The starting design was a nanobody (VHH) against a DUF7344 domain-containing protein from Natrialba. It sat with CDR1 and CDR2 against a target helix and CDR3 reaching across to the neighboring strands and loop. All structures and binding effects here were computed, not measured.

Target: MDNWEGMFLDSVYDMLSETRCRYVLYHLNEVEETTVKELARVVTRREQDKPDEDNVTISLIHDHLPRLAGVGVIDYERANGTVETTDRFDPARETIERSKRTELEGGSSSTELTENR

Starting nanobody: QVQLQESGGGLVQAGGSLRLSCAASGSILSSNVVDWDRQAPGKQRELVATITSSGSTAYADSVKGRFTISRDNAKNTVYLQMNSLKPEDTAVYYCNAIWFTESGPYTVYWGQGTQVTVSS

Predicted complex (target, then binder):
Amino acid sequence: MDNWEGMFLDSVYDMLSETRCRYVLYHLNEVEETTVKELARVVTRREQDKPDEDNVTISLIHDHLPRLAGVGVIDYERANGTVETTDRFDPARETIERSKRTELEGGSSSTELTENR
Amino acid sequence: QVQLQESGGGLVQAGGSLRLSCAASGSILSSNVVDWDRQAPGKQRELVATITSSGSTAYADSVKGRFTISRDNAKNTVYLQMNSLKPEDTAVYYCNAIWFTESGPYTVYWGQGTQVTVSS
């Protein structure tokens, strides 16, 4: 693995260390394309502390989405708030899915862990 | 149509203060996310401060503790109070407003900018 690939992988783990980045990545793994507004609603609904949606929104616009785009895993268009996965998202998918299983399925009650139909 | 007008820029000595204003027609600023960005010569535009319709705020690290963003809904105006100004704060400051749809793409309305020059 060359130095670029090692730096990319480190960046993926850094993003997964943050709760808000994890919930963004989990949603993008499912839908591939979304908007800031949809992400803000999803993150607000899923985070345990029930954060304020407006605070989530500004953190996505100005912090989390720019950082994920800088890693190269998403295309984030700040002019209109659209977000899409890139080809560089694919190498991270298995790690994201394992993280989701651990966080949402392994530590939660069975009534809260409903898979897609 | 939405029109944003920045004002309050100018020349100030280091350590001084300025207050920038961003006024809009209608209620656009009271209902949306409003950002102040800046762009120094030869540099990329950067976020300075942001405020939501509920009053939540965030700041760039370089201005925390010195700048305060606020809004006055009755005047449909957003302010940037800039204290303890440094030569490094010299830039064109832009107001912009982010208009959200329910779940689709949003729109950004841009101001024309106001020059701030901080002399040493």

Numbering runs sequentially along each chain rather than following an antibody scheme. The binder's CDR2 met the target's D52, D54, N55, I58 and H62, while D35 in CDR1 formed a salt bridge with target R78. In CDR3, F100 lay on the helix and Y106 sat among target V36, I61 and residues 78 to 81.

## Trial 1: T57E/T101I/G104S/T107I

Binder T57 in CDR2 only grazed target I58, and in CDR3, T101, G104 and T107 grazed target K37, T35 and A79, respectively. Were these changes adopted, the target would be held far more weakly, by prediction. No reliable pose emerged. Such light contacts don't explain that, though the loop may have needed glycine's flexibility.

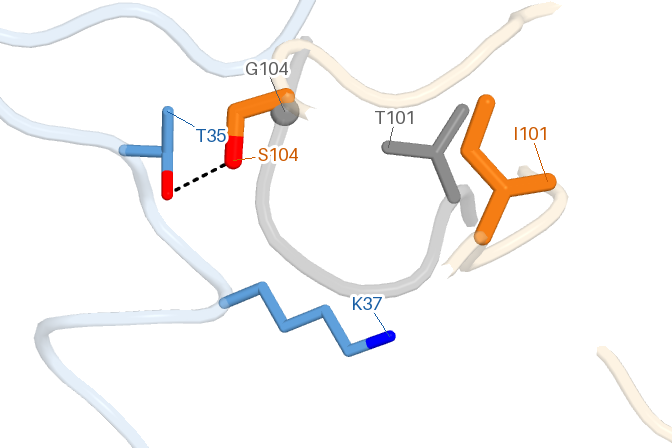
G104S and T101I near target T35 and K37, with old side chains gray, new ones orange and target residues blue. Here and below, any dashes link polar atoms that lie close in one sampled model; only those that persist from model to model count as bonds in the text.

## Trial 2: T50N/Y106F

T50 in CDR2 rested on target I58 and H62. Y106, besides its packing, hydrogen-bonded to the backbones of target R78 and N80. Per the model, the pair probably impaired recognition severely. The binder could not be placed with confidence. Asparagine lacks threonine's methyl group and phenylalanine lacks tyrosine's hydroxyl, so either loss could have mattered.

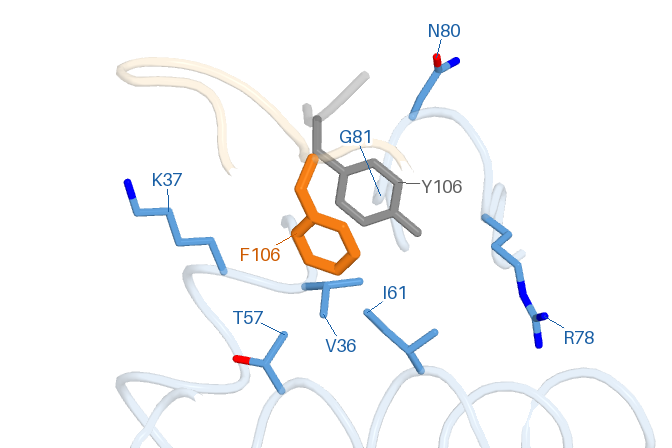
Y106F with target V36, I61, R78 and N80.

## Trial 3: T52Q/F100L

T52 in CDR2 lay against target D54 and I58, and F100 against target T57 and I61. The variant showed greatly reduced predicted binding, with no dependable pose. Glutamine may have been too long for its spot, or leucine a poor substitute for a flat ring.

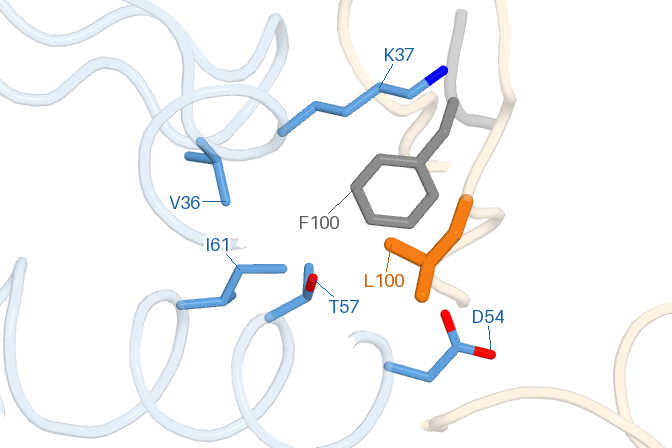
F100L with target V36, K37, T57 and I61.

## Trial 4: V33M/T107Y

V33 in CDR1 packed against target I58, while T107 skimmed target A79. Introduced together, these changes had essentially no effect on predicted binding and were not kept. M33 reached target I61 instead, and Y107 found no lasting partner. Binder T50 and T52 gained hydrogen bonds, but D35 lost its bond to target H62 and CDR3 lost some helix packing, so gains and losses plausibly canceled.

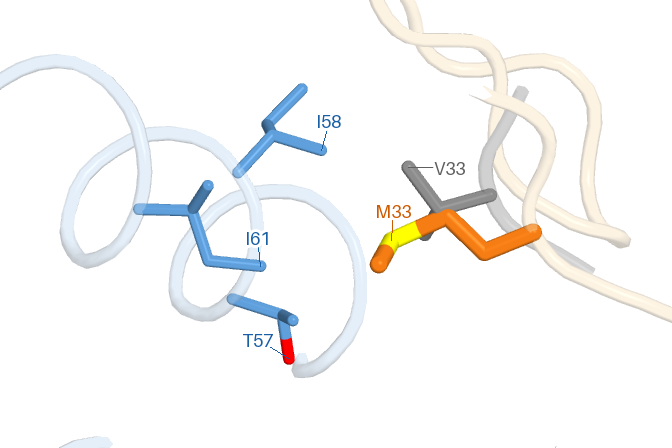
V33M with target T57, I58 and I61.

## Trial 5: S54K/Y106F

Binder S54 in CDR2 hydrogen-bonded to target D54 through both backbone and side chain, and Y106 bonded to the backbones of target R78 and N80. With these changes, the expected grip was far weaker, and no trustworthy pose was found. Lysine beside aspartate looks attractive, but its long chain may not reproduce serine's short-range bond. The missing tyrosine hydroxyl was equally suspect.

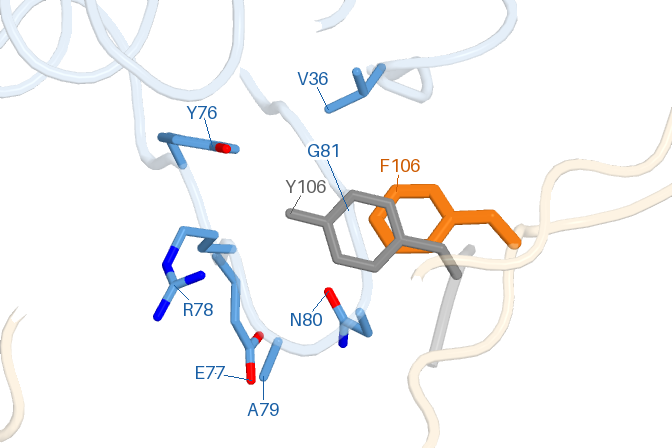
Y106F with target V36, Y76, R78 and N80.

## Trial 6: D35V/T101I/S103T/Y106W

Binder D35 bonded to target H62 and R78, T101 brushed target K37, S103 made a backbone hydrogen bond to target T35, and Y106 occupied its pocket. Per the model, the set probably impaired recognition. V35 barely reached target R78, T103 had no steady contact, and I101 still only brushed K37. W106 kept both hydrogen bonds but packed less widely. Losing the salt bridge was a plausible cost, though no variant isolated it.

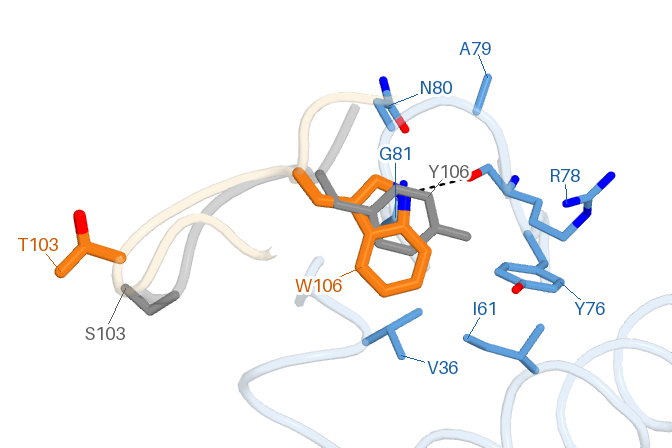
Y106W and S103T with target V36, I61, R78 and N80.

## Trial 7: T50Y/T101E

Binder T50 sat on target I58 and H62, and T101 was just within reach of target K37. The variant showed sharply reduced binding in the prediction, and its placement was uncertain. A tyrosine ring may not have fitted where threonine met the helix, and any attraction between E101 and target K37 evidently did not compensate.

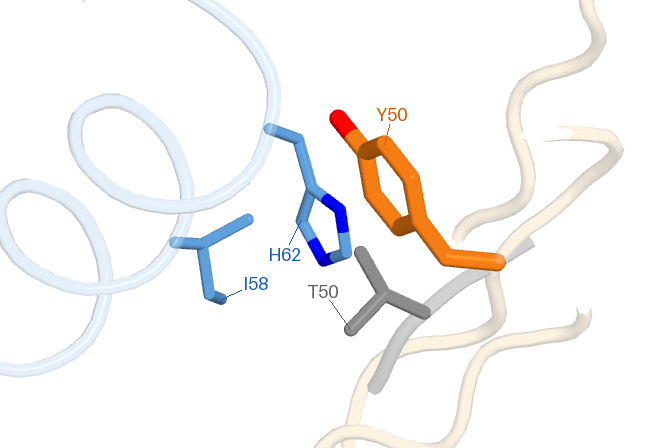
T50Y with target I58 and H62.

## Trial 8: T57M/F100N

Binder T57 lightly touched target I58, while F100 covered target T57 and I61. In this binder, the pair greatly impaired computed binding and left no credible pose. Small, polar asparagine would cover that patch poorly. Both replacements of F100 had now fared badly, hinting that the ring mattered, although neither came alone.

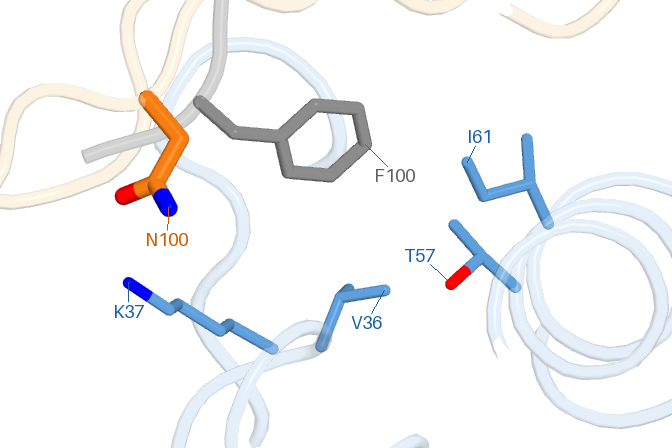
F100N with target V36, K37, T57 and I61.

## Trial 9: V33I/E102K/S103N/Y106F

Binder V33 touched target I58, the backbones of E102 and S103 bonded to target R41 and T35, and Y106 bonded to the backbones of target R78 and N80. If these changes were adopted, the predicted hold would be much weaker. The pose shifted: I33 only grazed the helix, K102 had no stable partner, and N103 bonded to target R41. F106 kept the backbone link to N80 but lost the bond to R78, consistent with a role for the hydroxyl in all three Y106F variants.

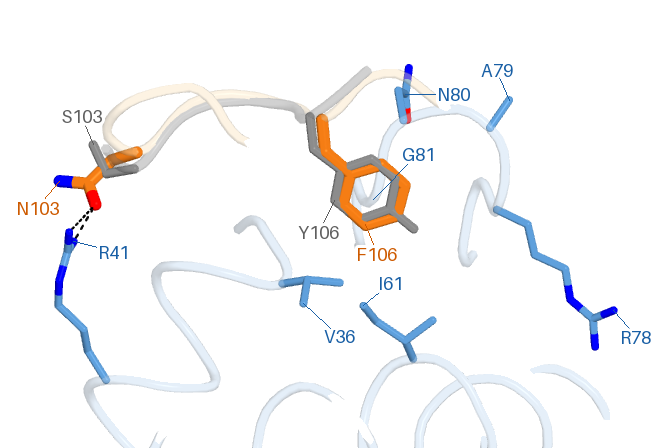
Y106F and S103N with target R41, I61, R78 and N80.

## Trial 10: V33L/T52S

Binder V33 leaned on target I58, and T52 on target D54 and I58. Per the model, the pair probably enhanced recognition, and it became the working design. L33 stayed on I58, and S52 added a hydrogen bond to D54, although binder S56 lost its bond to target N55. Dropping threonine's methyl may have freed the hydroxyl to face the aspartate, while leucine may have fitted I58 more snugly. Their shares could not be separated.

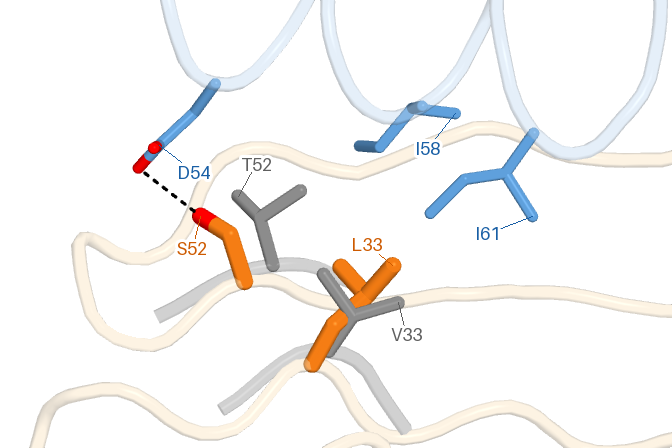
T52S and V33L with target D54, I58 and I61.

## Trial 11: A58Y/T101L/E102P/Y106S

Binder A58 in CDR2 grazed target I58, T101 grazed target K37, E102's backbone bonded to target R41, and Y106 filled its pocket. The variant showed much lower predicted binding than the working design. Y58 gained packing on target I58 and H62, L101 remained marginal, and P102 made no steady contact. S106 bonded only to target N80, so the emptied pocket probably outweighed any gain.

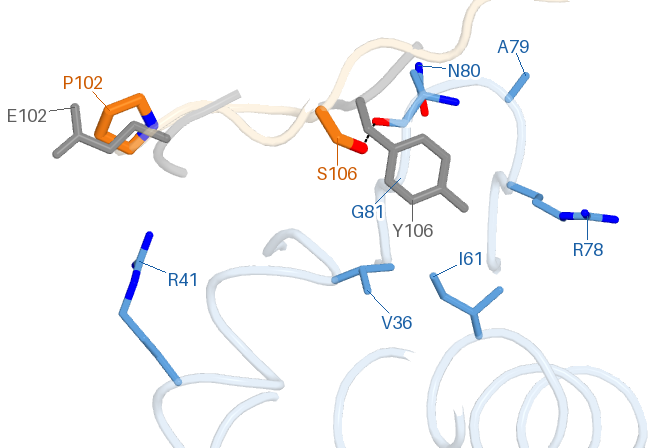
Y106S and E102P with target R41, I61, R78 and N80.

## Trial 12: S56I/G104W

S56 in CDR2 hydrogen-bonded to target D52, and G104 barely met target T35. When introduced, these changes heavily impaired modelled binding. Both new residues touched more: I56 lay on target D52, D54, N55 and I58, and W104 on target T35 and T82. However, isoleucine covered acidic groups without bonding to them, and tryptophan may have strained the loop. Binder I98 also left target I61.

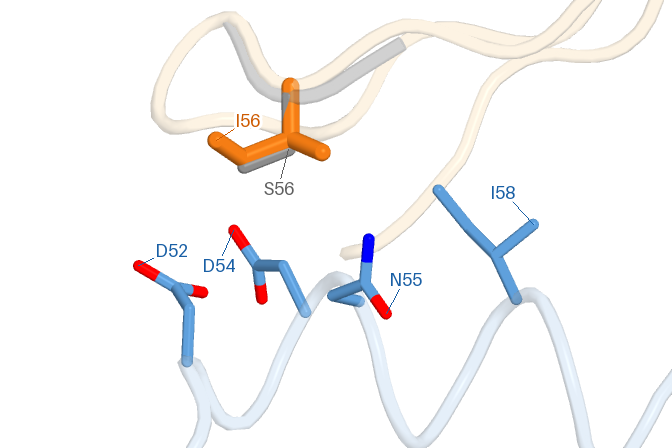
S56I with target D52, D54, N55 and I58.

## Trial 13: N32K/V108I

N32 in CDR1 had no consistent target contact, and V108 in CDR3 rested on target A79. With this pair, the target was predicted to be held more tightly, and both changes joined the working design. K32 formed a salt bridge with target D54, and I108 stayed on A79. Binder F100 moved from target T57 and I61 to K37, which T101's backbone also bonded. A new charge pair from an idle position was the likeliest benefit, though it was not tested alone.

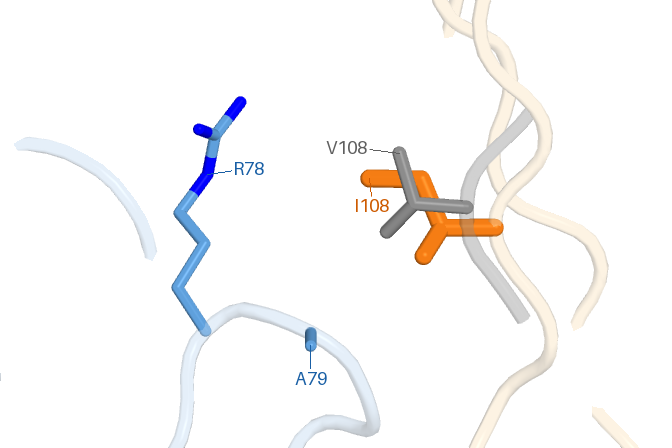
V108I with target R78 and A79.

## Trial 14: S52N/N96D

Binder S52 bonded to and packed against target D54, while N96 in CDR3 barely reached target R78. Per the model, the pair probably damaged recognition badly. No convincing pose remained, despite the chance of pairing D96 with that arginine. Together with the T52Q variant, this suggested that binder position 52 suited a small hydroxyl better than a bulkier amide.

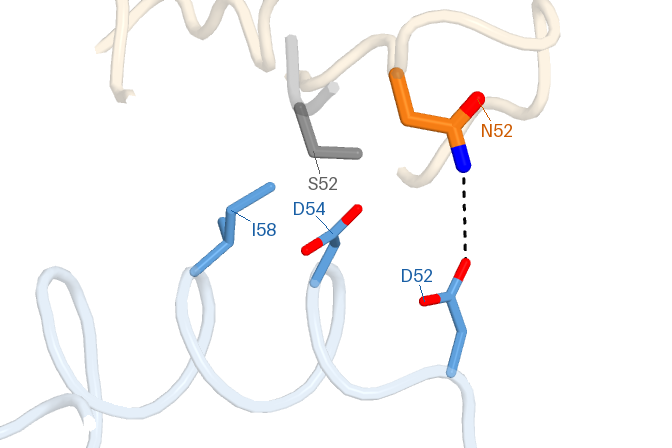
S52N with target D52, D54 and I58.

## Trial 15: L33Y/S53Y

Binder L33 packed against target I58, and S53 in CDR2 lightly touched target D54. The variant showed reduced predicted binding. Y33 bonded to D54 and spread over target T57 and I58, while Y53 added little. Binder K32 lost its salt bridge and D35 its bond to target H62, so the rings may have displaced better interactions than they supplied.

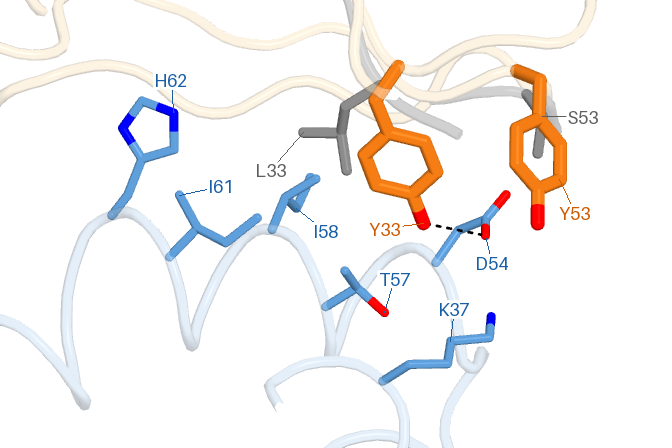
L33Y and S53Y with target D54, T57, I58 and H62.

## Trial 16: A58L/T101L/P105R/T107V

Binder A58 skimmed target I58, T101's backbone bonded to target K37, P105 lay on target N80 and T82, and T107 had no steady partner. Introduced together, these changes improved predicted binding and were carried into the working design. L58 packed on I58, R105 kept proline's partners, and L101 and V107 touched the target only lightly. Binder G104 gained a backbone bond to target T35, and Y106 gained packing on target I61 and a bond to target Y76, although the backbone bonds to K37 went. Fuller cover of I58 and a reseated CDR3 could both have helped.

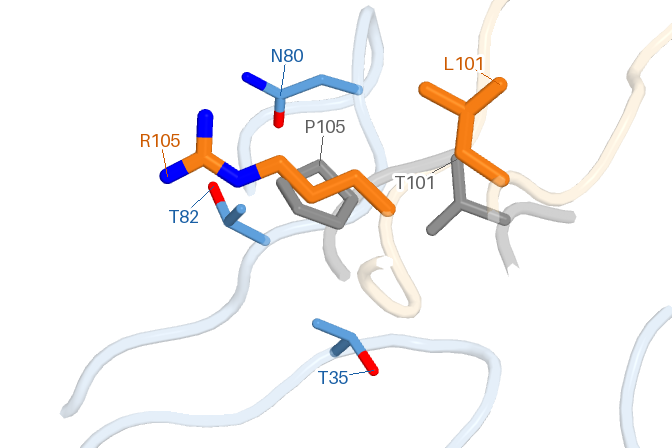
P105R and T101L with target T35, N80 and T82.

## Trial 17: T50A/G104P

Binder T50 packed against target I58 and H62, and G104's backbone bonded to target T35. Were the pair adopted, the expected hold would be far weaker. The model found no confident placement. Alanine would reduce the helix packing, while proline restricts the backbone and has no amide hydrogen to donate, so either could have been responsible.

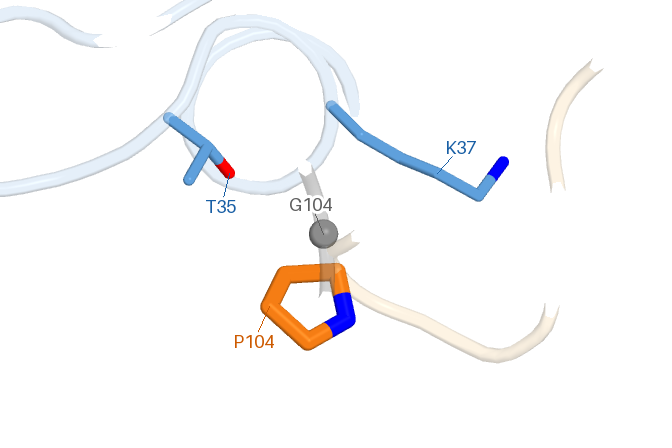
G104P with target T35 and K37.

## Trial 18: S56I/Y106A

Binder S56 bonded to target D52 and N55, while Y106 filled its pocket and bonded to target Y76, R78 and N80. Per the model, the pair probably impaired recognition. I56 again traded hydrogen bonding for packing, and A106 kept contact only with N80. Both losses plausibly contributed, though the contacts don't explain why this drop was milder than in the earlier S56I or Y106S variants.

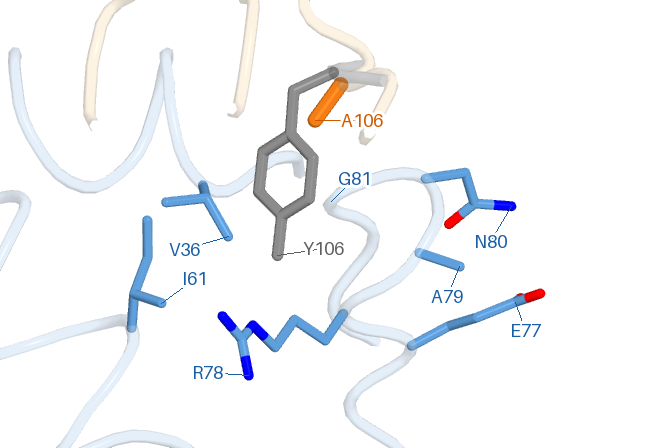
Y106A with target V36, I61, R78 and N80.

## What this target wants from a binder

The best design came from trial 16 and carried N32K/V33L/T52S/A58L/T101L/P105R/T107V/V108I. Its predicted binding was far better than the start's, with a confidently modelled interface.

Final nanobody: QVQLQESGGGLVQAGGSLRLSCAASGSILSSKLVDWDRQAPGKQRELVATISSSGSTLYADSVKGRFTISRDNAKNTVYLQMNSLKPEDTAVYYCNAIWFLESGRYVIYWGQGTQVTVSS

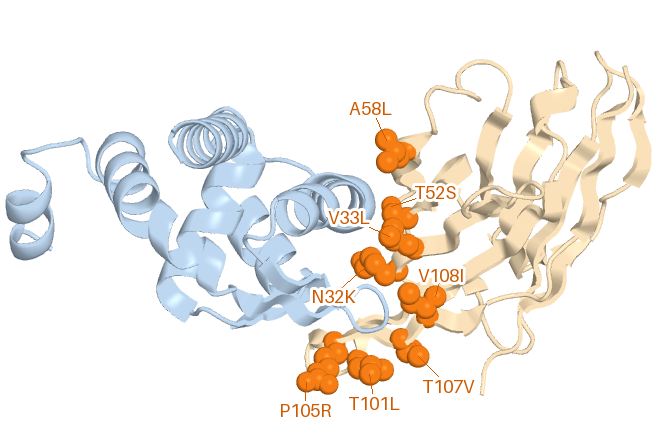
The final complex, with the target pale blue, the binder pale orange and side chains that differ from the start as orange spheres.

The predictions favored small hydroxyl side chains facing the target's acidic D52 and D54: serines at binder positions 52, 54 and 56, backed by K32. Around target I58 and H62, they favored moderate bulk, with leucines at 33 and 58 and threonine at 50, plus D35 to pair with target H62 and R78. In CDR3, they favored tyrosine at 106 for both packing and hydrogen bonding, along with F100, a flexible G104 and an aliphatic residue at 108 over target A79. Positions 101 and 107 contacted little and seemed more tolerant.

The predictions argued against replacing binder T50, F100, G104 or Y106, putting amides at 52, crowding 33 and 53 with rings, or making 35 or 56 hydrophobic. Because every trial combined changes, these preferences remain inferences, but extra contact repeatedly failed to pay when it came at the cost of established polar bonds.